# Refining a minibinder against a YkgJ family cysteine cluster protein

The surface this binder covers is built mainly from loops of a bacterial YkgJ family cysteine cluster protein. Acidic side chains sit around a small nonpolar patch, and the 73-residue helical minibinder lays its first helix across them, with its second helix alongside.

Target sequence: MPRDPSFTKVFQRIRAKKPKDLDTQFEKAHEAVFENIDCLDCGNCCKTTSPMWNETDIQRVAKLQKMKVSDFLDTYLIKDADGDWVYPSSPCPFLLEDNACDIYEHRPKACREYPHTDRKNMLGILKLTQKNALICPAVSQIMEKLERIYN

Starting binder: VDLSKLSKGQREYLRYLARRYKKLRAKGTASDALLEKIMERFRNAVFREDPEAKAAGNPDEVAMEYFEEILRQ

Computed backbone of the complex, before any changes:
């Protein structure tokens, strides 16, 4: 396991070198790690952070819950300092005792795409990825693989 | 069964349900009602994507074949 859980040196090397294969190496590492990671065993992001809810997510899940949008917002969400709809506290209100998500099929886009390690332009989200390495074991393992590649 | 009929997202959801079912059953702490609710969601997702399986003479056996194949991945 790495001694530096934030992977500061490898992120500095990536920023300096700006490798042209960065997105490809992230995608490879993402696929390899997620073959073996099971969020049902972990739940850390659901326990400690909040996704941003966009308007489409709000409307879809409010309908699933048979609630007016205004009632859904009042029950589950608050605007943060940036104006984004997020949960008022942790853990996620849809997290079940076995770490399952009660709304998995319809979860917000941010949850569906989390931890954002298999997208284009990974250079543009290195700060986010570094923060997620402290939360998500999958991101930590991805960064361990990248540390060996970009030493 | 033919998993190629399913999108990647549909396979991910079925795998999620199957893994959840397997873990809860192995622990022995989940009620029969919860386990059946998860399996019902699994069957409904299969039949939504493969209506011929729903129309089969043995649809529950066909759904179980999906369950076993999904877990092999």

All structures and effects on binding described here are computed, not measured. Each trial makes one or more substitutions in the baseline, the best design so far, and is compared with it.

## The first helix and the acidic loops

Trial 1 makes K23R/L34Y/E69A. Binder K23 lies against target D38 and L40 and forms salt bridges with D38 and D41, while binder L34 and E69 have no lasting contact. For binding to the target, the set is predicted to be harmful, and the baseline stays. The variant cannot be placed reliably on the target. Arginine keeps the charge, but its broader tip may fit differently, or the other substitutions may disturb the fold.

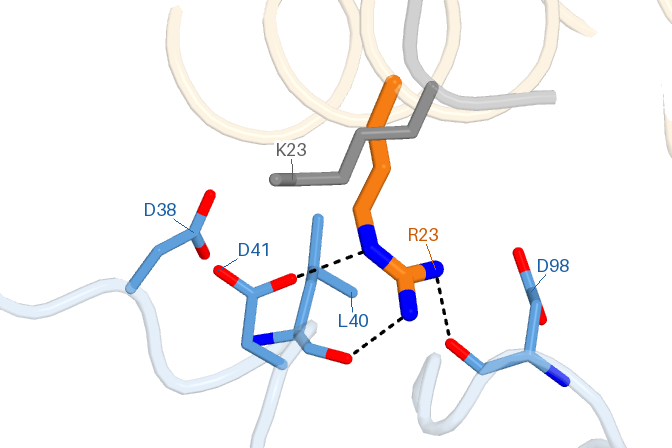
K23R is shown with target D38, L40, D41 and D98, with the old side chain gray, the new one orange and target residues blue. The close-ups each come from a single predicted structure, whose polar contacts are dashed; only those that persist from model to model count as bonds in the text.

Trial 2 makes Y16P/R19F/R41F. Binder Y16 rests on target L40, A100 and Y104 and hydrogen-bonds to the C101 backbone. Binder R19 pairs with target D38, and binder R41 grazes target D102. The prediction is a large regression from the baseline, with no dependable binding geometry. Proline tends to break helices and phenylalanine cannot form salt bridges, so several causes are plausible.

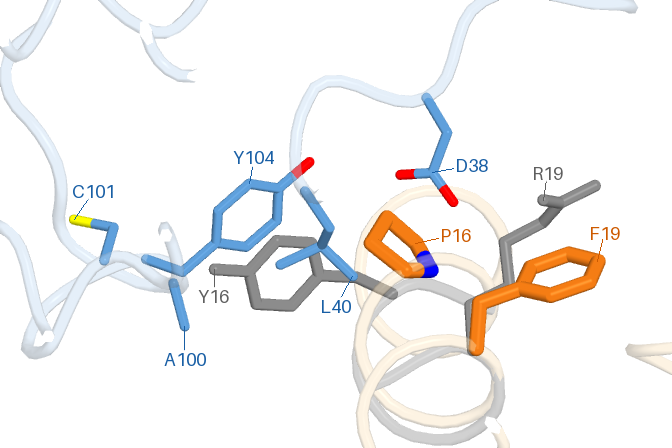
Y16P and R19F are overlaid on the baseline pose beside target D38, L40, A100, C101 and Y104.

Trial 3 makes A55K in the third helix, where the alanine has no regular partner on the target. The computed binding verdict is neutral, and alanine stays. Lysine finds no partner either, probably because it is too far from the acidic surface.

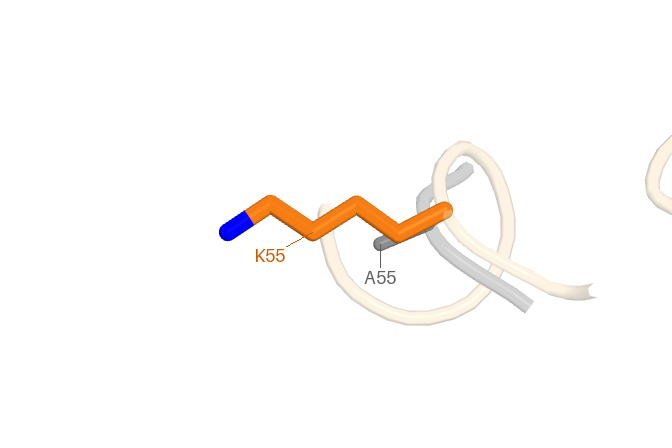
A55K is shown with no target residue near enough to draw.

Trial 4 makes R20V. Binder R20 forms a salt bridge with target D98 and leans on A100. For predicted binding, the substitution is very harmful, and no clear pose emerges. Valine is probably too short to reach these residues, and its branching suits a helix poorly.

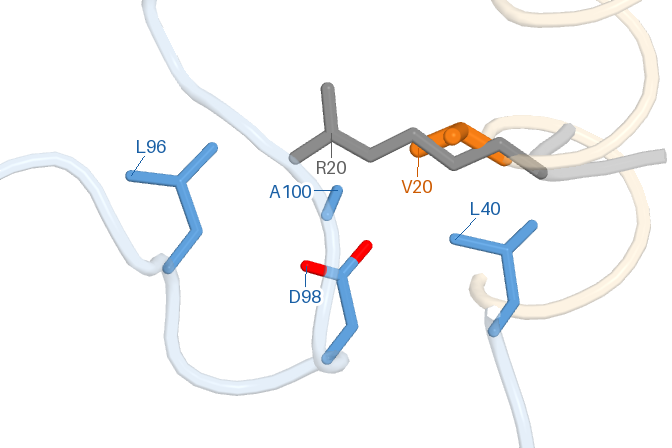
R20V appears beside target L40, L96, D98 and A100.

Trial 5 makes Y13G, at a binder tyrosine that lies against target Y104 and E105. The modelled result is a step back from the baseline, and the binder's placement becomes uncertain. Glycine offers no side chain for packing and may also loosen the helix.

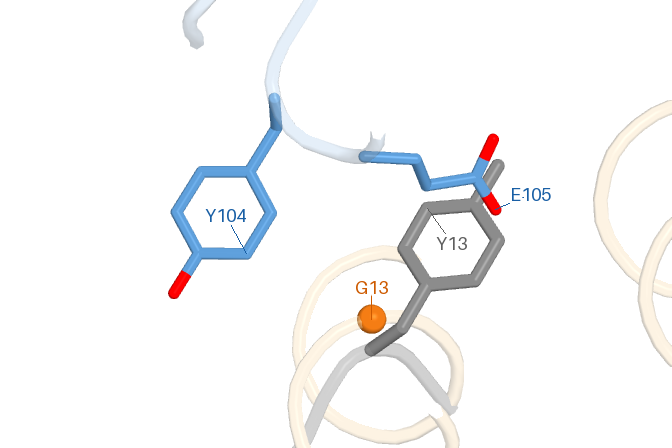
Y13G appears beside target Y104 and E105.

Trial 6 makes K23R/E49Y/A63V. Only binder K23 consistently meets the target, at D38, L40 and D41. The predicted verdict is unfavorable, and the starting design remains the baseline. There is no trustworthy pose to inspect. Both sets containing K23R fare worse, which casts suspicion on it, though neither isolates it.

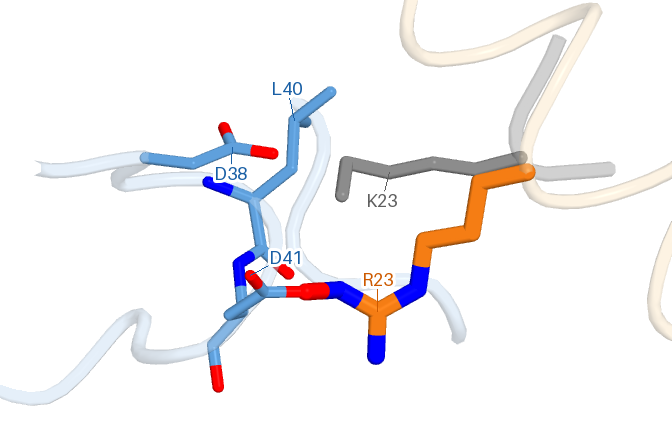
K23R appears beside target D38, L40 and D41.

## The helix face over target L40 and Y104

Trial 7 makes E12R/Y13S/R43K. Binder Y13 contacts target Y104 and E105, while binder E12 and R43 have no stable partners. For binding to the target, the set is predicted to be highly beneficial, and it becomes the baseline.

Binder R12 now rests on target F34, binder S13 still meets target Y104 and E105, and binder K43 stays out of contact. Elsewhere, binder L17 gains target E105, binder R20 gains target L40, and binder R41 hydrogen-bonds to the backbone of target D102. In exchange, binder Y16 leaves target A100, binder K23 leaves target L40, and binder R48 loses its salt bridge to target E105.

Replacing a negative charge with a positive one may suit this acidic surface, and serine may let the helices settle closer without glycine's flexibility. The credit cannot be assigned to any one substitution.

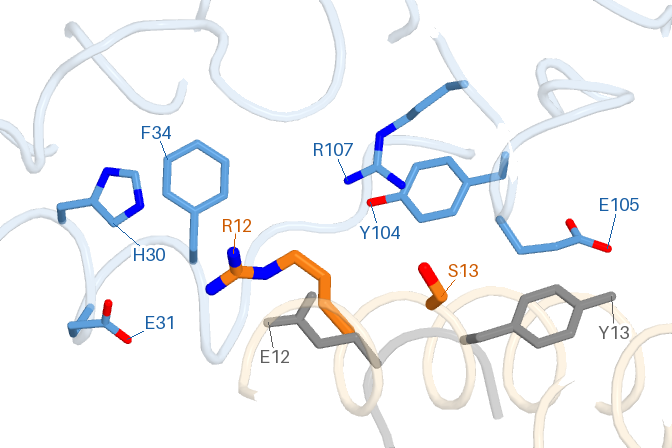
Y13S and E12R appear with target H30, E31, F34, Y104, E105 and R107.

Trial 8 makes Y16E/R20M/K23Y. Binder Y16 contacts target L40, Y104 and the C101 backbone, binder R20 spans target L40, A100 and D98, and binder K23 pairs with target D38 and D41. The variant is predicted to fall far below the baseline and has no settled pose. Removing positive charges while putting a carboxylate on the nonpolar patch probably works against both charge pairing and packing.

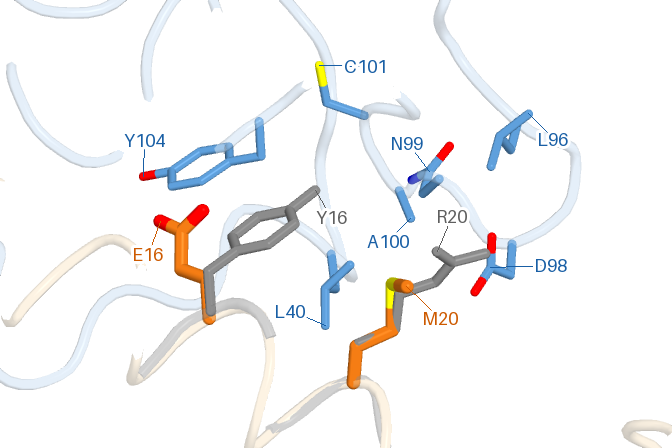
Y16E and R20M are overlaid on the baseline pose near target L40, D98, A100, C101 and Y104.

Trial 9 makes R20Y, replacing the arginine that lies on target L40 and A100 and forms a salt bridge with D98. The computed verdict is favorable, and R20Y joins the baseline. The tyrosine covers target L40, D98 and A100 and hydrogen-bonds to D98, while binder R41 gains packing against target D102. Read alongside R20V, this suggests that the position needs reach and perhaps a polar tip more than it needs charge.

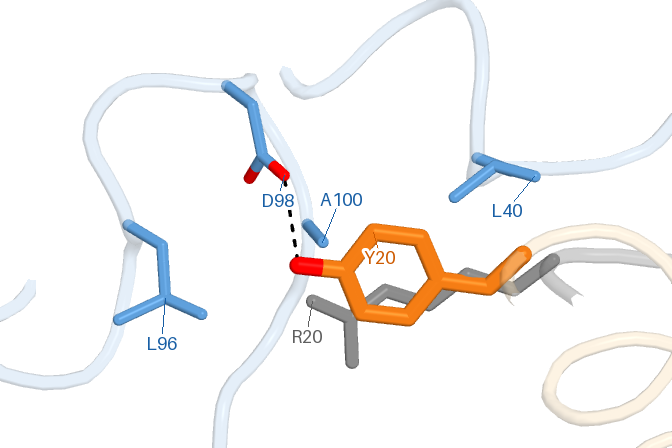
R20Y appears beside target L40, L96, D98 and A100.

Trial 10 makes Y16W/R41M/R48E. Binder Y16 sits among target C39, L40 and Y104 and bonds to the C101 backbone. Binder R41 hydrogen-bonds to the backbone of target C101 and D102 and pairs with E105, while binder R48 only brushes target E105 and H106. For binding, the set is expected to be very harmful, and it is dropped. No reliable complex is obtained. Tryptophan may be too bulky, methionine lacks arginine's hydrogen-bond donors, and glutamate may repel target E105.

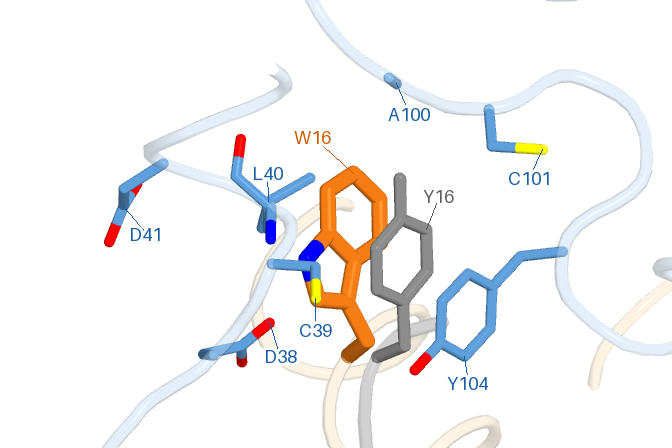
Y16W is overlaid on the baseline pose among target C39, L40, A100, C101 and Y104.

## The rim of the interface and beyond

Trial 11 makes A55K on the current baseline, where the alanine still lacks a steady contact. The prediction shows essentially no change from the baseline, and the substitution is not kept. Lysine again engages nothing, suggesting that added positive charge does little at this distance.

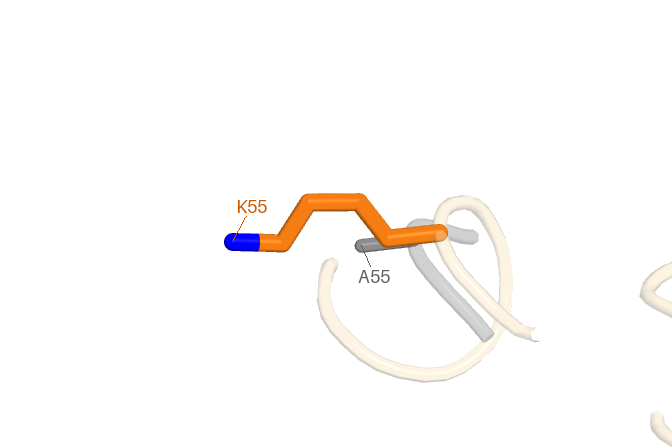
A55K is shown without target residues, none being close enough.

Trial 12 makes G9E, early in the first helix, where glycine has no persistent contact. The predicted binding verdict is favorable, and G9E is carried forward. The glutamate forms a salt bridge with target R107 and lies against target R112. It probably complements this basic edge of an otherwise acidic site, and it may also steady the helix.

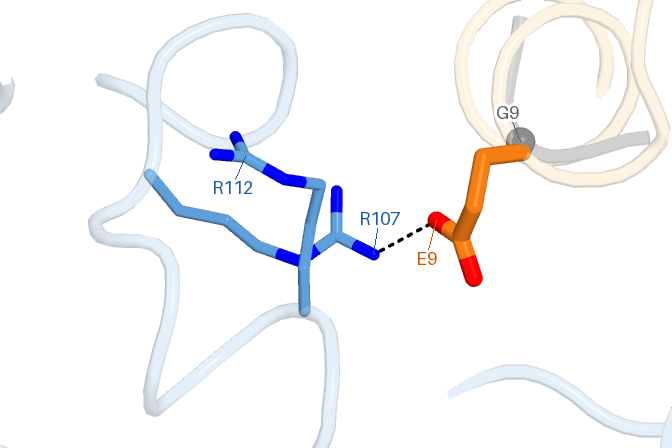
G9E appears beside target R107 and R112.

Trial 13 makes L24F toward the other end of that helix, where leucine now only skims target D98. For modelled binding, the substitution is harmful, so leucine stays. Phenylalanine finds no stable contact. Binder R19 loses its packing against target L40, while binder R12 gains a hydrogen bond to target Y104. The ring may shift the helix, but these contacts do not clearly explain the result.

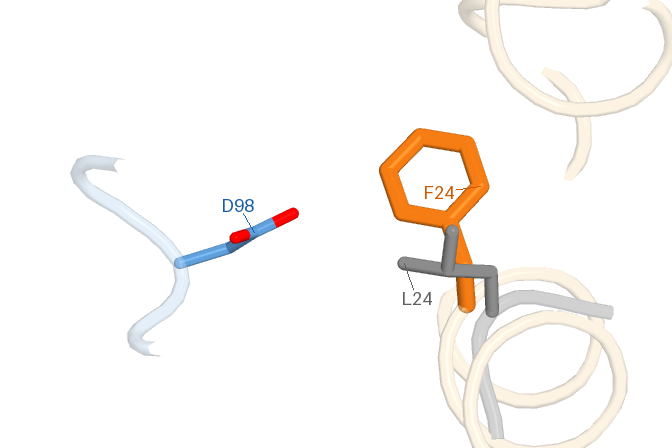
L24F appears beside target D98.

## The arginines on either side of binder Y16

Trial 14 makes S13R/Y16D/R41K. Binder S13 meets target Y104 and E105, binder Y16 meets target L40, Y104 and C101, and binder R41 holds target C101, D102 and E105. The computed outcome is a steep regression from the baseline, with no convincing placement. Arginine may crowd the space that serine occupies, aspartate removes aromatic packing, and lysine may be unable to reproduce arginine's spread of hydrogen bonds.

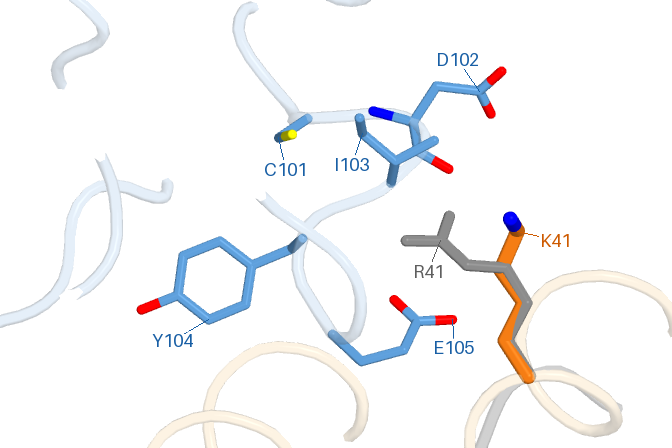
R41K is overlaid on the baseline pose beside target C101, D102, I103, Y104 and E105.

Trial 15 makes R19H. Binder R19 forms salt bridges with target D38 and D41 and rests on L40. The predicted verdict is unfavorable, and arginine stays. Histidine only grazes target L40, although binder R12 gains a hydrogen bond to target Y104. The likely cost is the lost salt bridges, which a shorter, mostly neutral side chain cannot maintain.

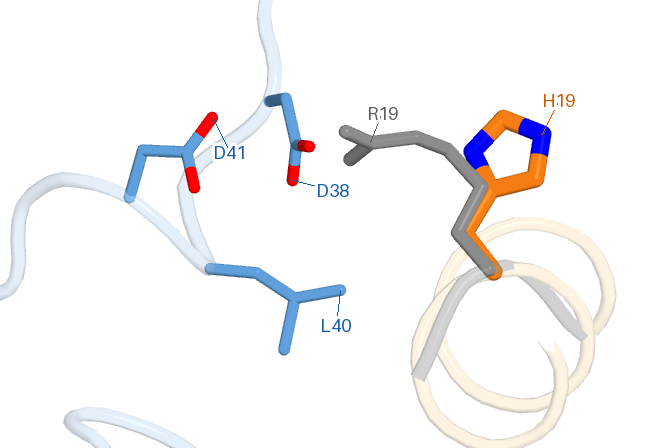
R19H appears beside target D38, L40 and D41.

Trial 16 makes R41L in the second helix. The arginine bonds to the backbone of target C101 and D102, lies along D102 and E105, and forms a salt bridge with E105. For binding to the target, the substitution is predicted to be very harmful, and it is discarded. The binder has no well-defined pose. Because this change comes alone, it points to the arginine's polar network as an anchor that a hydrocarbon side chain cannot replace.

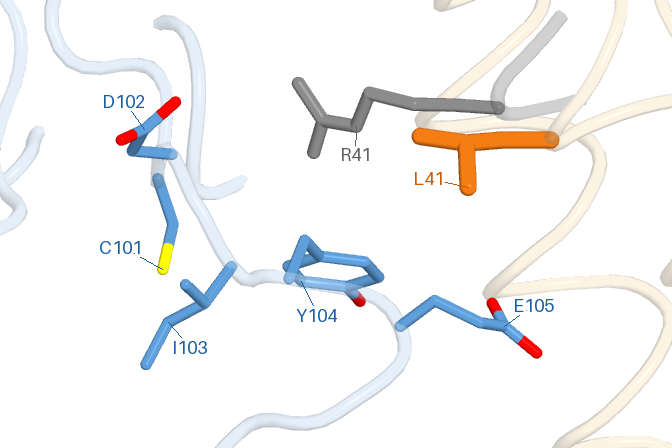
R41L appears beside target C101, D102, I103, Y104 and E105.

Trial 17 makes R19L/Y20F/R48F. Binder R19 engages target D38, D41 and L40, binder Y20 covers target L40, D98 and A100, and binder R48 lightly contacts target E105 and H106. The prediction is a large drop from the baseline, which stands. The variant's pose is unresolved. Leucine cannot form salt bridges and phenylalanine lacks the hydroxyl that bonds to target D98, so both losses may contribute.

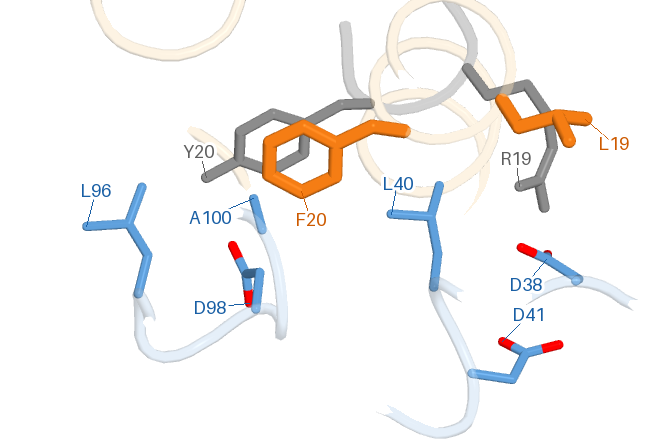
Y20F and R19L appear with target D38, L40, D41, L96, D98 and A100.

## The whole interface

The best design comes from trial 12 and carries G9E/E12R/Y13S/R20Y/R43K. It is predicted to bind far better than the starting design, with a confidently modelled interface.

Final binder: VDLSKLSKEQRRSLRYLARYYKKLRAKGTASDALLEKIMERFKNAVFREDPEAKAAGNPDEVAMEYFEEILRQ

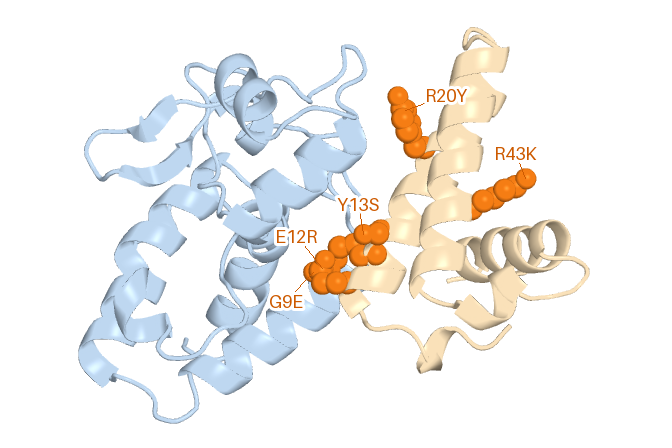
The final complex shows the target in pale blue, the binder in pale orange and side chains that differ from the start as orange spheres.

At the center, the predictions favor binder tyrosines at positions 16 and 20, which combine packing around target L40 with hydrogen bonds to target C101 and D98, respectively. They also favor arginine at binder position 41, reaching the target's loop backbone and E105. Single substitutions support binder Y20 and R41, whereas the case for Y16 rests on its contacts and on combined substitutions.

Around that center, the predictions favor matching the local charge. Binder R15, R19 and K23 face the acidic stretch containing target D38 and D41, binder K37 pairs with target D102, and binder K8 pairs with target E31. Of these, only R19 is tested alone. Binder position 9 benefits from glutamate, opposite target R107. Binder R12 and the small S13 are favored as part of a set with K43.

The changes to avoid in the binder are glycine at 13, histidine at 19, valine at 20, phenylalanine at 24 and leucine at 41, along with combinations that strip away the central tyrosines or the salt bridges beside them.